Substitutions in a nanobody directed at a Nitrososphaerota metallopeptidase

The target was a metallopeptidase from Nitrososphaerota, or possibly one domain of it: MAEEPDDRFKAIIVNMILDSQPEAALEALSRRYRVDTPRLGVGVFKRHSKGVRAVYAPDRKEILAAKREFLYDPFVILHEFYHHIRSVGGKHRGTEKNADRFAVEYIRAFNRVVALLGESNKHD

The starting nanobody, numbered sequentially along its chain, was: QLQLVESGGGLVQAGGSMRLSCAASGTGSLLVMGWHRQAPGKQRELVAKIIIRFTSYDDSVKGRFTISRDNTKNTVYLQMNSLKVEDTAVYYCAAVSLDPKGSLYWGQGTQVTVSS

All structures and effects on binding were predicted computationally, and none was measured.

The first step, D99E, lengthened Asp99 in the binder's CDR3, which only grazed target Arg8. The variant ranked lower than the starting design, which remained the template, and could not be placed confidently on the target. Since the charge was conserved, the loop may have depended on the shorter side chain.

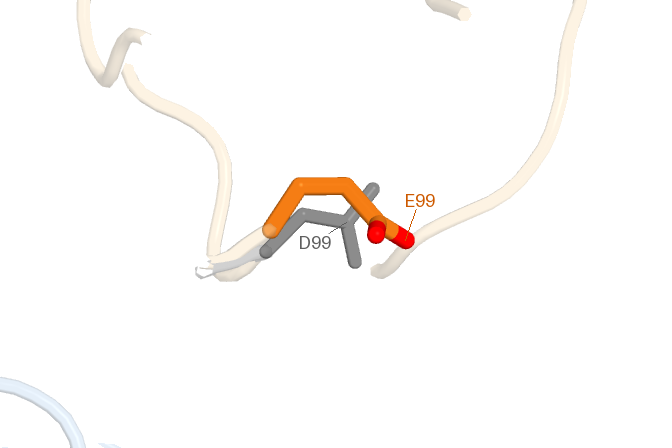
D99E overlaid on the template's pose, with the old side chain in gray and the new in orange; target residues, blue elsewhere, are too distant to appear. In every panel, a dashed line is a polar contact in that particular model; the text follows the consensus of the predictions, so the two can differ.

A94G removed the methyl group of CDR3 Ala94, which lay in marginal contact with target Leu117. The modelled interaction was essentially unchanged, and the template was kept. Glycine remained just within reach of Leu117, which gained binder Trp106 as a partner and lost Lys49, suggesting that the surroundings could adjust to a smaller residue.

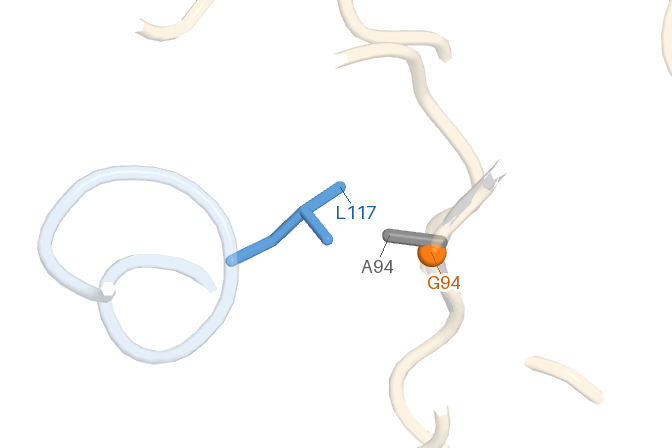
A94G beside target Leu117.

V96Y placed an aromatic ring where CDR3 Val96 rested against target Leu116 and Leu117. This substitution was expected to hurt binding severely and was dropped. No reliable binding orientation emerged, probably because tyrosine was too large for the space that valine filled against the two leucines.

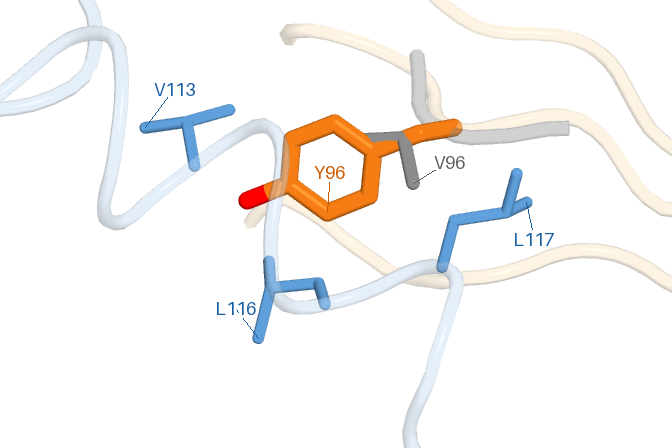
V96Y overlaid on the template's pose, with target Val113, Leu116 and Leu117.

L98E altered CDR3 Leu98, which contacted target Ile12 and hydrogen-bonded through its backbone to target Arg8. The variant ranked far lower, so leucine stayed. Its position on the target was uncertain, but a carboxylate would plausibly be a poor partner for the nonpolar Ile12, even with an arginine nearby.

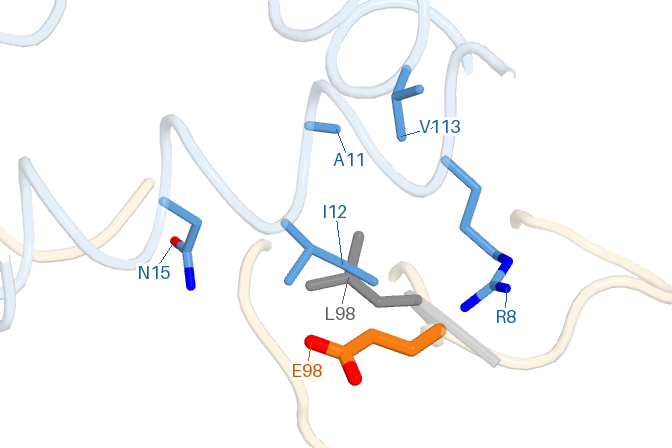
L98E overlaid on the template's pose, with target Arg8, Ala11, Ile12, Asn15 and Val113.

In CDR1, L30I replaced Leu30, which had no persistent contact with the target. The modelled interaction became stronger, and the variant became the template. Ile30 made no lasting contact either, although binder Ile51 now reached target Phe110. An indirect effect on loop shape was possible, but the contacts did not establish one.

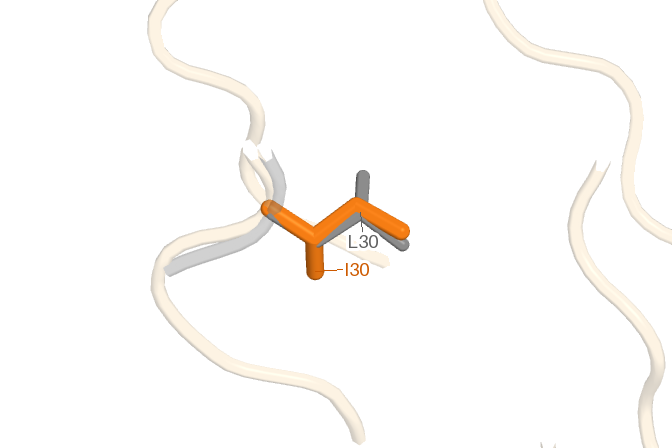
L30I, with no target residue near enough to be drawn.

I52V shortened CDR2 Ile52, which lay against target Leu18 and Asp19. The ranking hardly moved, and isoleucine was retained. Valine reached both residues, so the extra carbon appeared dispensable.

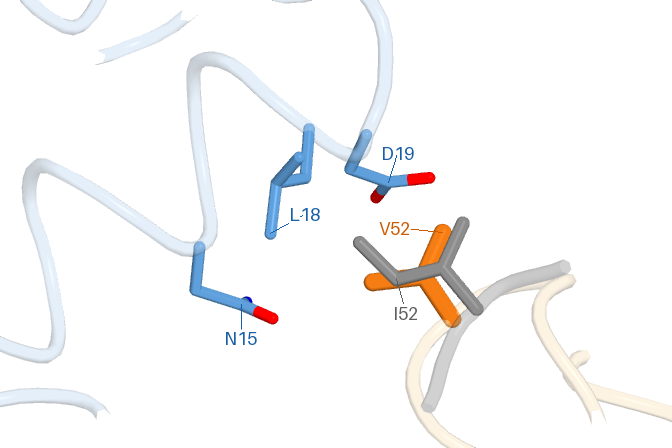
I52V with target Asn15, Leu18 and Asp19.

I52L changed the branching of the same side chain, beside target Leu18 and Asp19, without changing its size. The modelled interaction became much weaker, and the substitution was discarded. No dependable complex was predicted. Isoleucine and valine both branch at the β-carbon whereas leucine branches farther out, which suggested that shape mattered here beyond hydrophobicity alone.

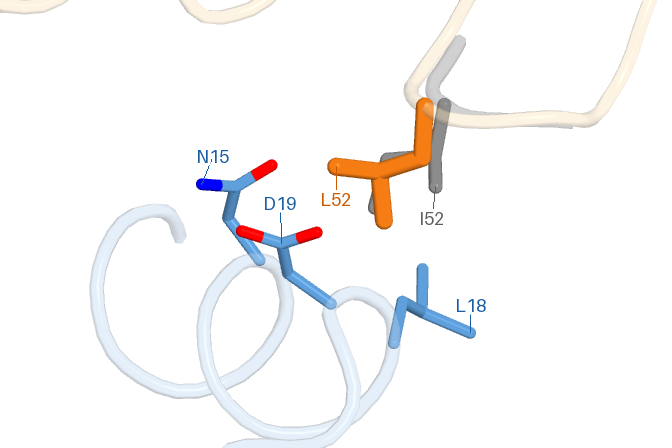
I52L with target Asn15, Leu18 and Asp19.

I51P introduced proline at the neighbouring Ile51, which touched target Phe110 and Val114. It ranked far below the template and was set aside. The binder could no longer be positioned with confidence. Proline restricts the backbone and lacks an amide hydrogen, so it may have distorted CDR2.

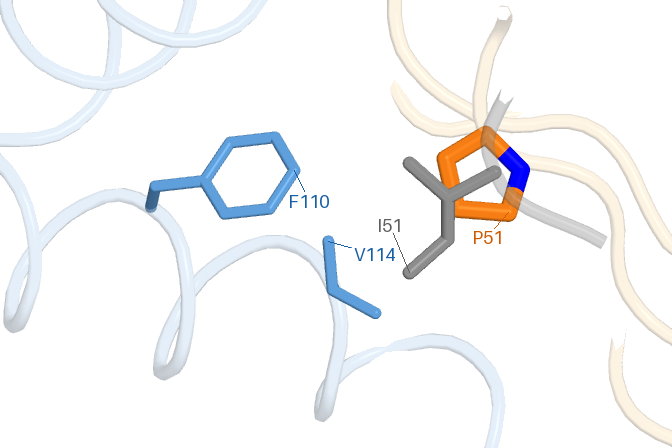
I51P with target Phe110 and Val114.

I51V trimmed one carbon from the same isoleucine facing target Phe110 and Val114. This was expected to help binding, and it joined L30I in the template. Val51 preserved both contacts, so the smaller β-branched side chain may simply have fitted this hydrophobic helix face more comfortably.

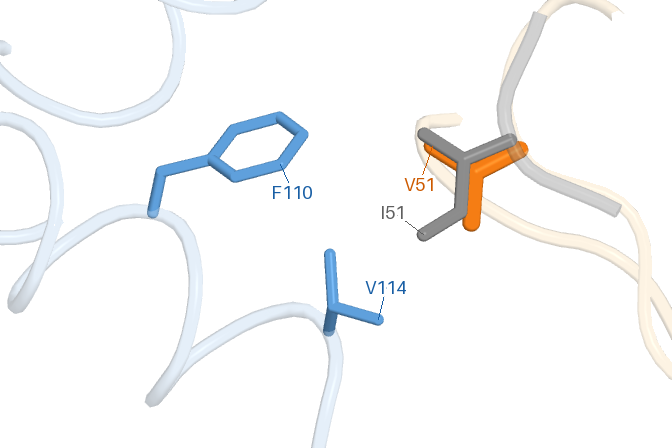
I51V with target Phe110 and Val114.

The next step combined S29F in CDR1 with G102I in CDR3, at positions where neither Ser29 nor Gly102 consistently touched the target. The modelled interaction grew much stronger, and both substitutions entered the template. Phe29 lay against target Asn15, and Ile102 against target Asp7, Arg8 and Val113. Elsewhere in the binder, Asp99 formed a salt bridge with target Arg8, while Lys49 and Ala94 met target Val114 and Leu117, respectively. The larger nonpolar side chains probably extended the buried surface, although their separate contributions could not be distinguished.

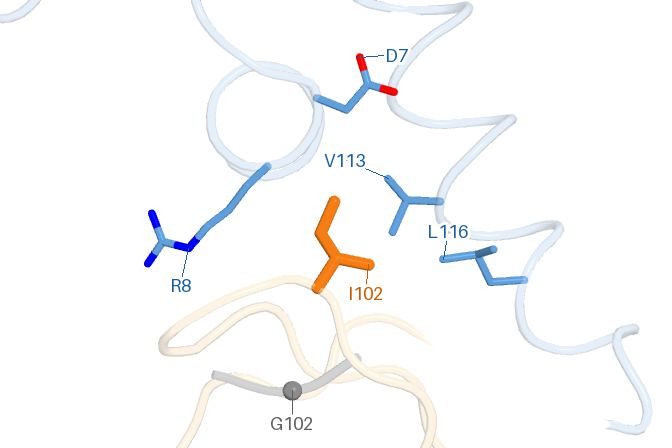
G102I with target Asp7, Arg8, Val113 and Leu116, the previous binder overlaid on the new pose.

L31V shortened CDR1 Leu31, which spanned target Asn15, Phe110 and Val113. Little effect on binding was expected, and the template stood. Val31 kept only the Asn15 contact, and the recent contacts of binder Lys49 and Ala94 were lost. However, binder Phe29, Leu46 and Leu98 picked up target Ile12, Leu117 and Ala11, respectively, which may have compensated.

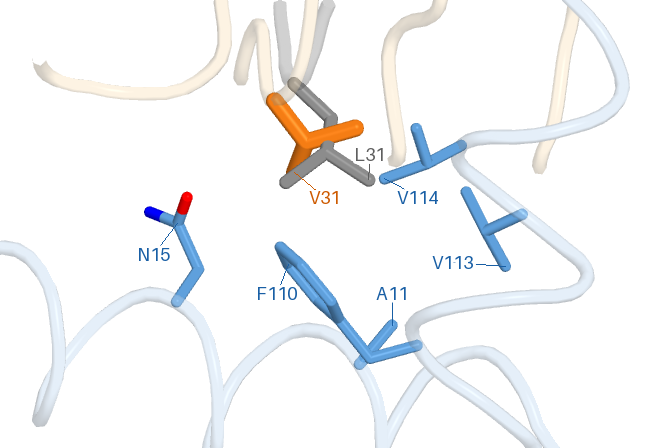
L31V with target Ala11, Asn15, Phe110, Val113 and Val114.

V51S and I52G together altered the CDR2 pair in which Val51 covered target Phe110 and Val114, and Ile52 covered target Leu18 and Asp19. The variant ranked lower and was not carried forward. Ser51 merely brushed Phe110, and Gly52 had no stable partner. Lost hydrophobic packing was the likely cause, though it could not be assigned to either position alone.

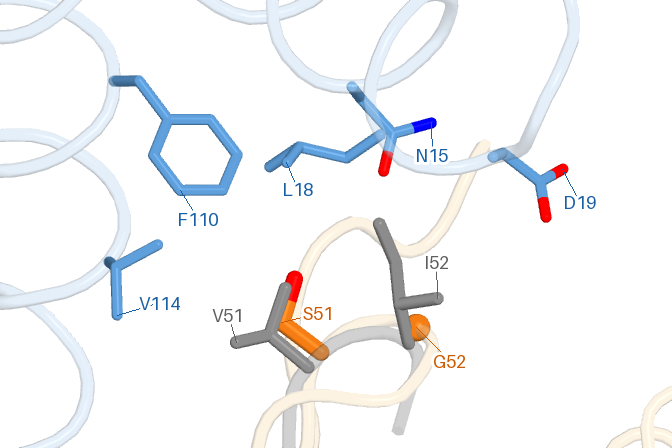
V51S and I52G with target Asn15, Leu18, Asp19, Phe110 and Val114.

L31V was then paired with L98Y. In the template, Leu31 touched target Asn15, Phe110 and Val113, and Leu98 engaged target Arg8 and Ile12. The modelled interaction weakened, so both leucines were kept. Tyr98 retained the old contacts, reached target Ala11 and Asn15, and hydrogen-bonded to the Ala11 backbone. Meanwhile, binder Val31 touched only Phe110, and binder Phe29 lost Asn15. Because L31V alone had been neutral, the tyrosine or its combination with valine was implicated, perhaps by crowding CDR1 away from Asn15.

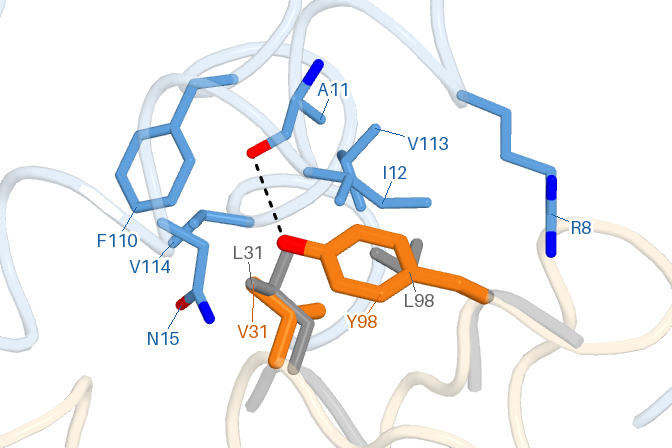
L98Y and L31V with target Arg8, Ala11, Ile12, Asn15, Phe110, Val113 and Val114.

A95K put a long, charged side chain in place of CDR3 Ala95, which scarcely reached target Leu117. The ranking fell sharply, and the template was unchanged. Lys95 found no regular partner, and the binder shifted on the target. The backbones of binder Ser97 and Asp99 gained hydrogen bonds to target Arg8, but binder Leu31 lost target Phe110 and Val113, and binder His36 lost target Gly118. Accommodating lysine may have forced the loops to rearrange.

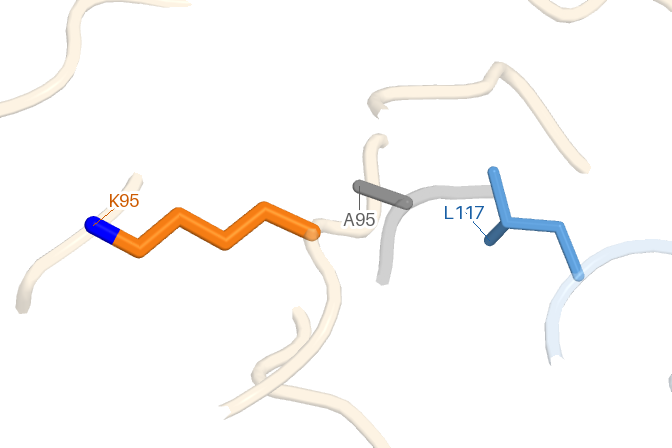
A95K beside target Leu117.

V51P was combined with S103R, replacing Val51 against target Phe110 and Val114 and CDR3 Ser103, which lightly touched target Asp124. The pair was expected to hurt binding greatly and was not adopted. Arg103 formed a salt bridge with Asp124, while Pro51 kept Val114 but lost Phe110. The earlier result with I51P made proline the likelier cause, although S103R was not assessed alone.

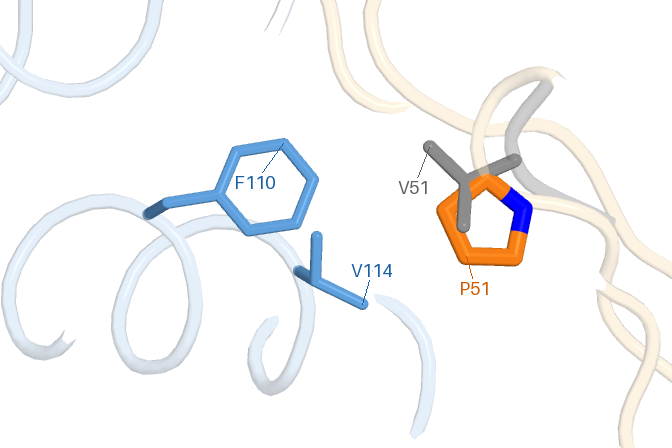
V51P with target Phe110 and Val114.

G34I and A94R enlarged two small binder residues near target Leu117, which CDR1 Gly34 grazed and Ala94 contacted directly. The modelled interaction was far weaker, and neither substitution was kept. No trustworthy arrangement of the complex was obtained. Either side chain could have obstructed the space for Leu117, and arginine would also have brought a charge into largely nonpolar surroundings.

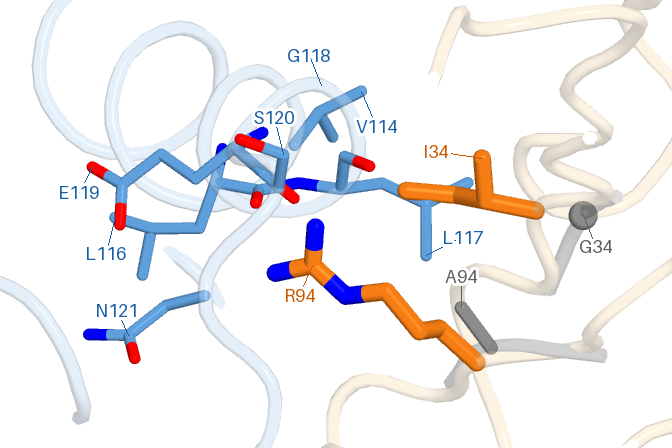
A94R and G34I overlaid on the template's pose, with target Val114, Leu116, Leu117, Gly118, Glu119, Ser120 and Asn121.

The best design of the series carried S29F, L30I, I51V and G102I. It ranked far higher than the starting nanobody, and its interface was predicted with confidence.

Its sequence was: QLQLVESGGGLVQAGGSMRLSCAASGTGFILVMGWHRQAPGKQRELVAKIVIRFTSYDDSVKGRFTISRDNTKNTVYLQMNSLKVEDTAVYYCAAVSLDPKISLYWGQGTQVTVSS

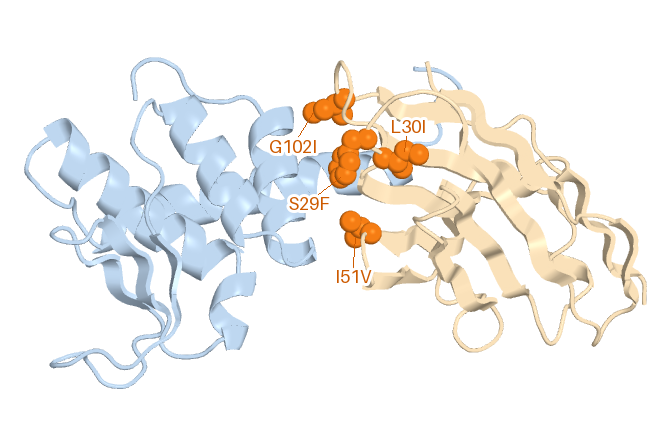
The whole final complex, with the target in pale blue, the binder in pale orange and the side chains that differ from the start as orange spheres.

Overall, the predictions favored a binder that covered the target's helical surface with closely fitting nonpolar side chains. Target Leu117 was central, surrounded by binder Val32, Lys49, Ala94, Val96 and Leu104, with framework His36 hydrogen-bonded to its backbone. Here the preference was for small binder residues at 34, 94 and 95 and a compact one at 96. In CDR2, β-branched residues ranked best: valine at 51 against target Phe110 and Val114, and isoleucine or valine at 52 against target Leu18 and Asp19.

Along the target's stretch from Asp7 to Asn15, the predictions favored binder Leu98 beside Ile12, Asp99 beside Arg8, and the added bulk of Phe29 and Ile102 as a pair. Isoleucine was preferred to leucine at binder position 30 despite lacking a steady contact, while 31 accepted leucine or valine. The changes to avoid were proline at 51, leucine at 52, stripping both of those hydrophobic side chains, glutamate at 98 or 99, and large or charged replacements around target Leu117. New polar contacts alone were a poor guide, since several variants gained a hydrogen bond or salt bridge and still ranked lower.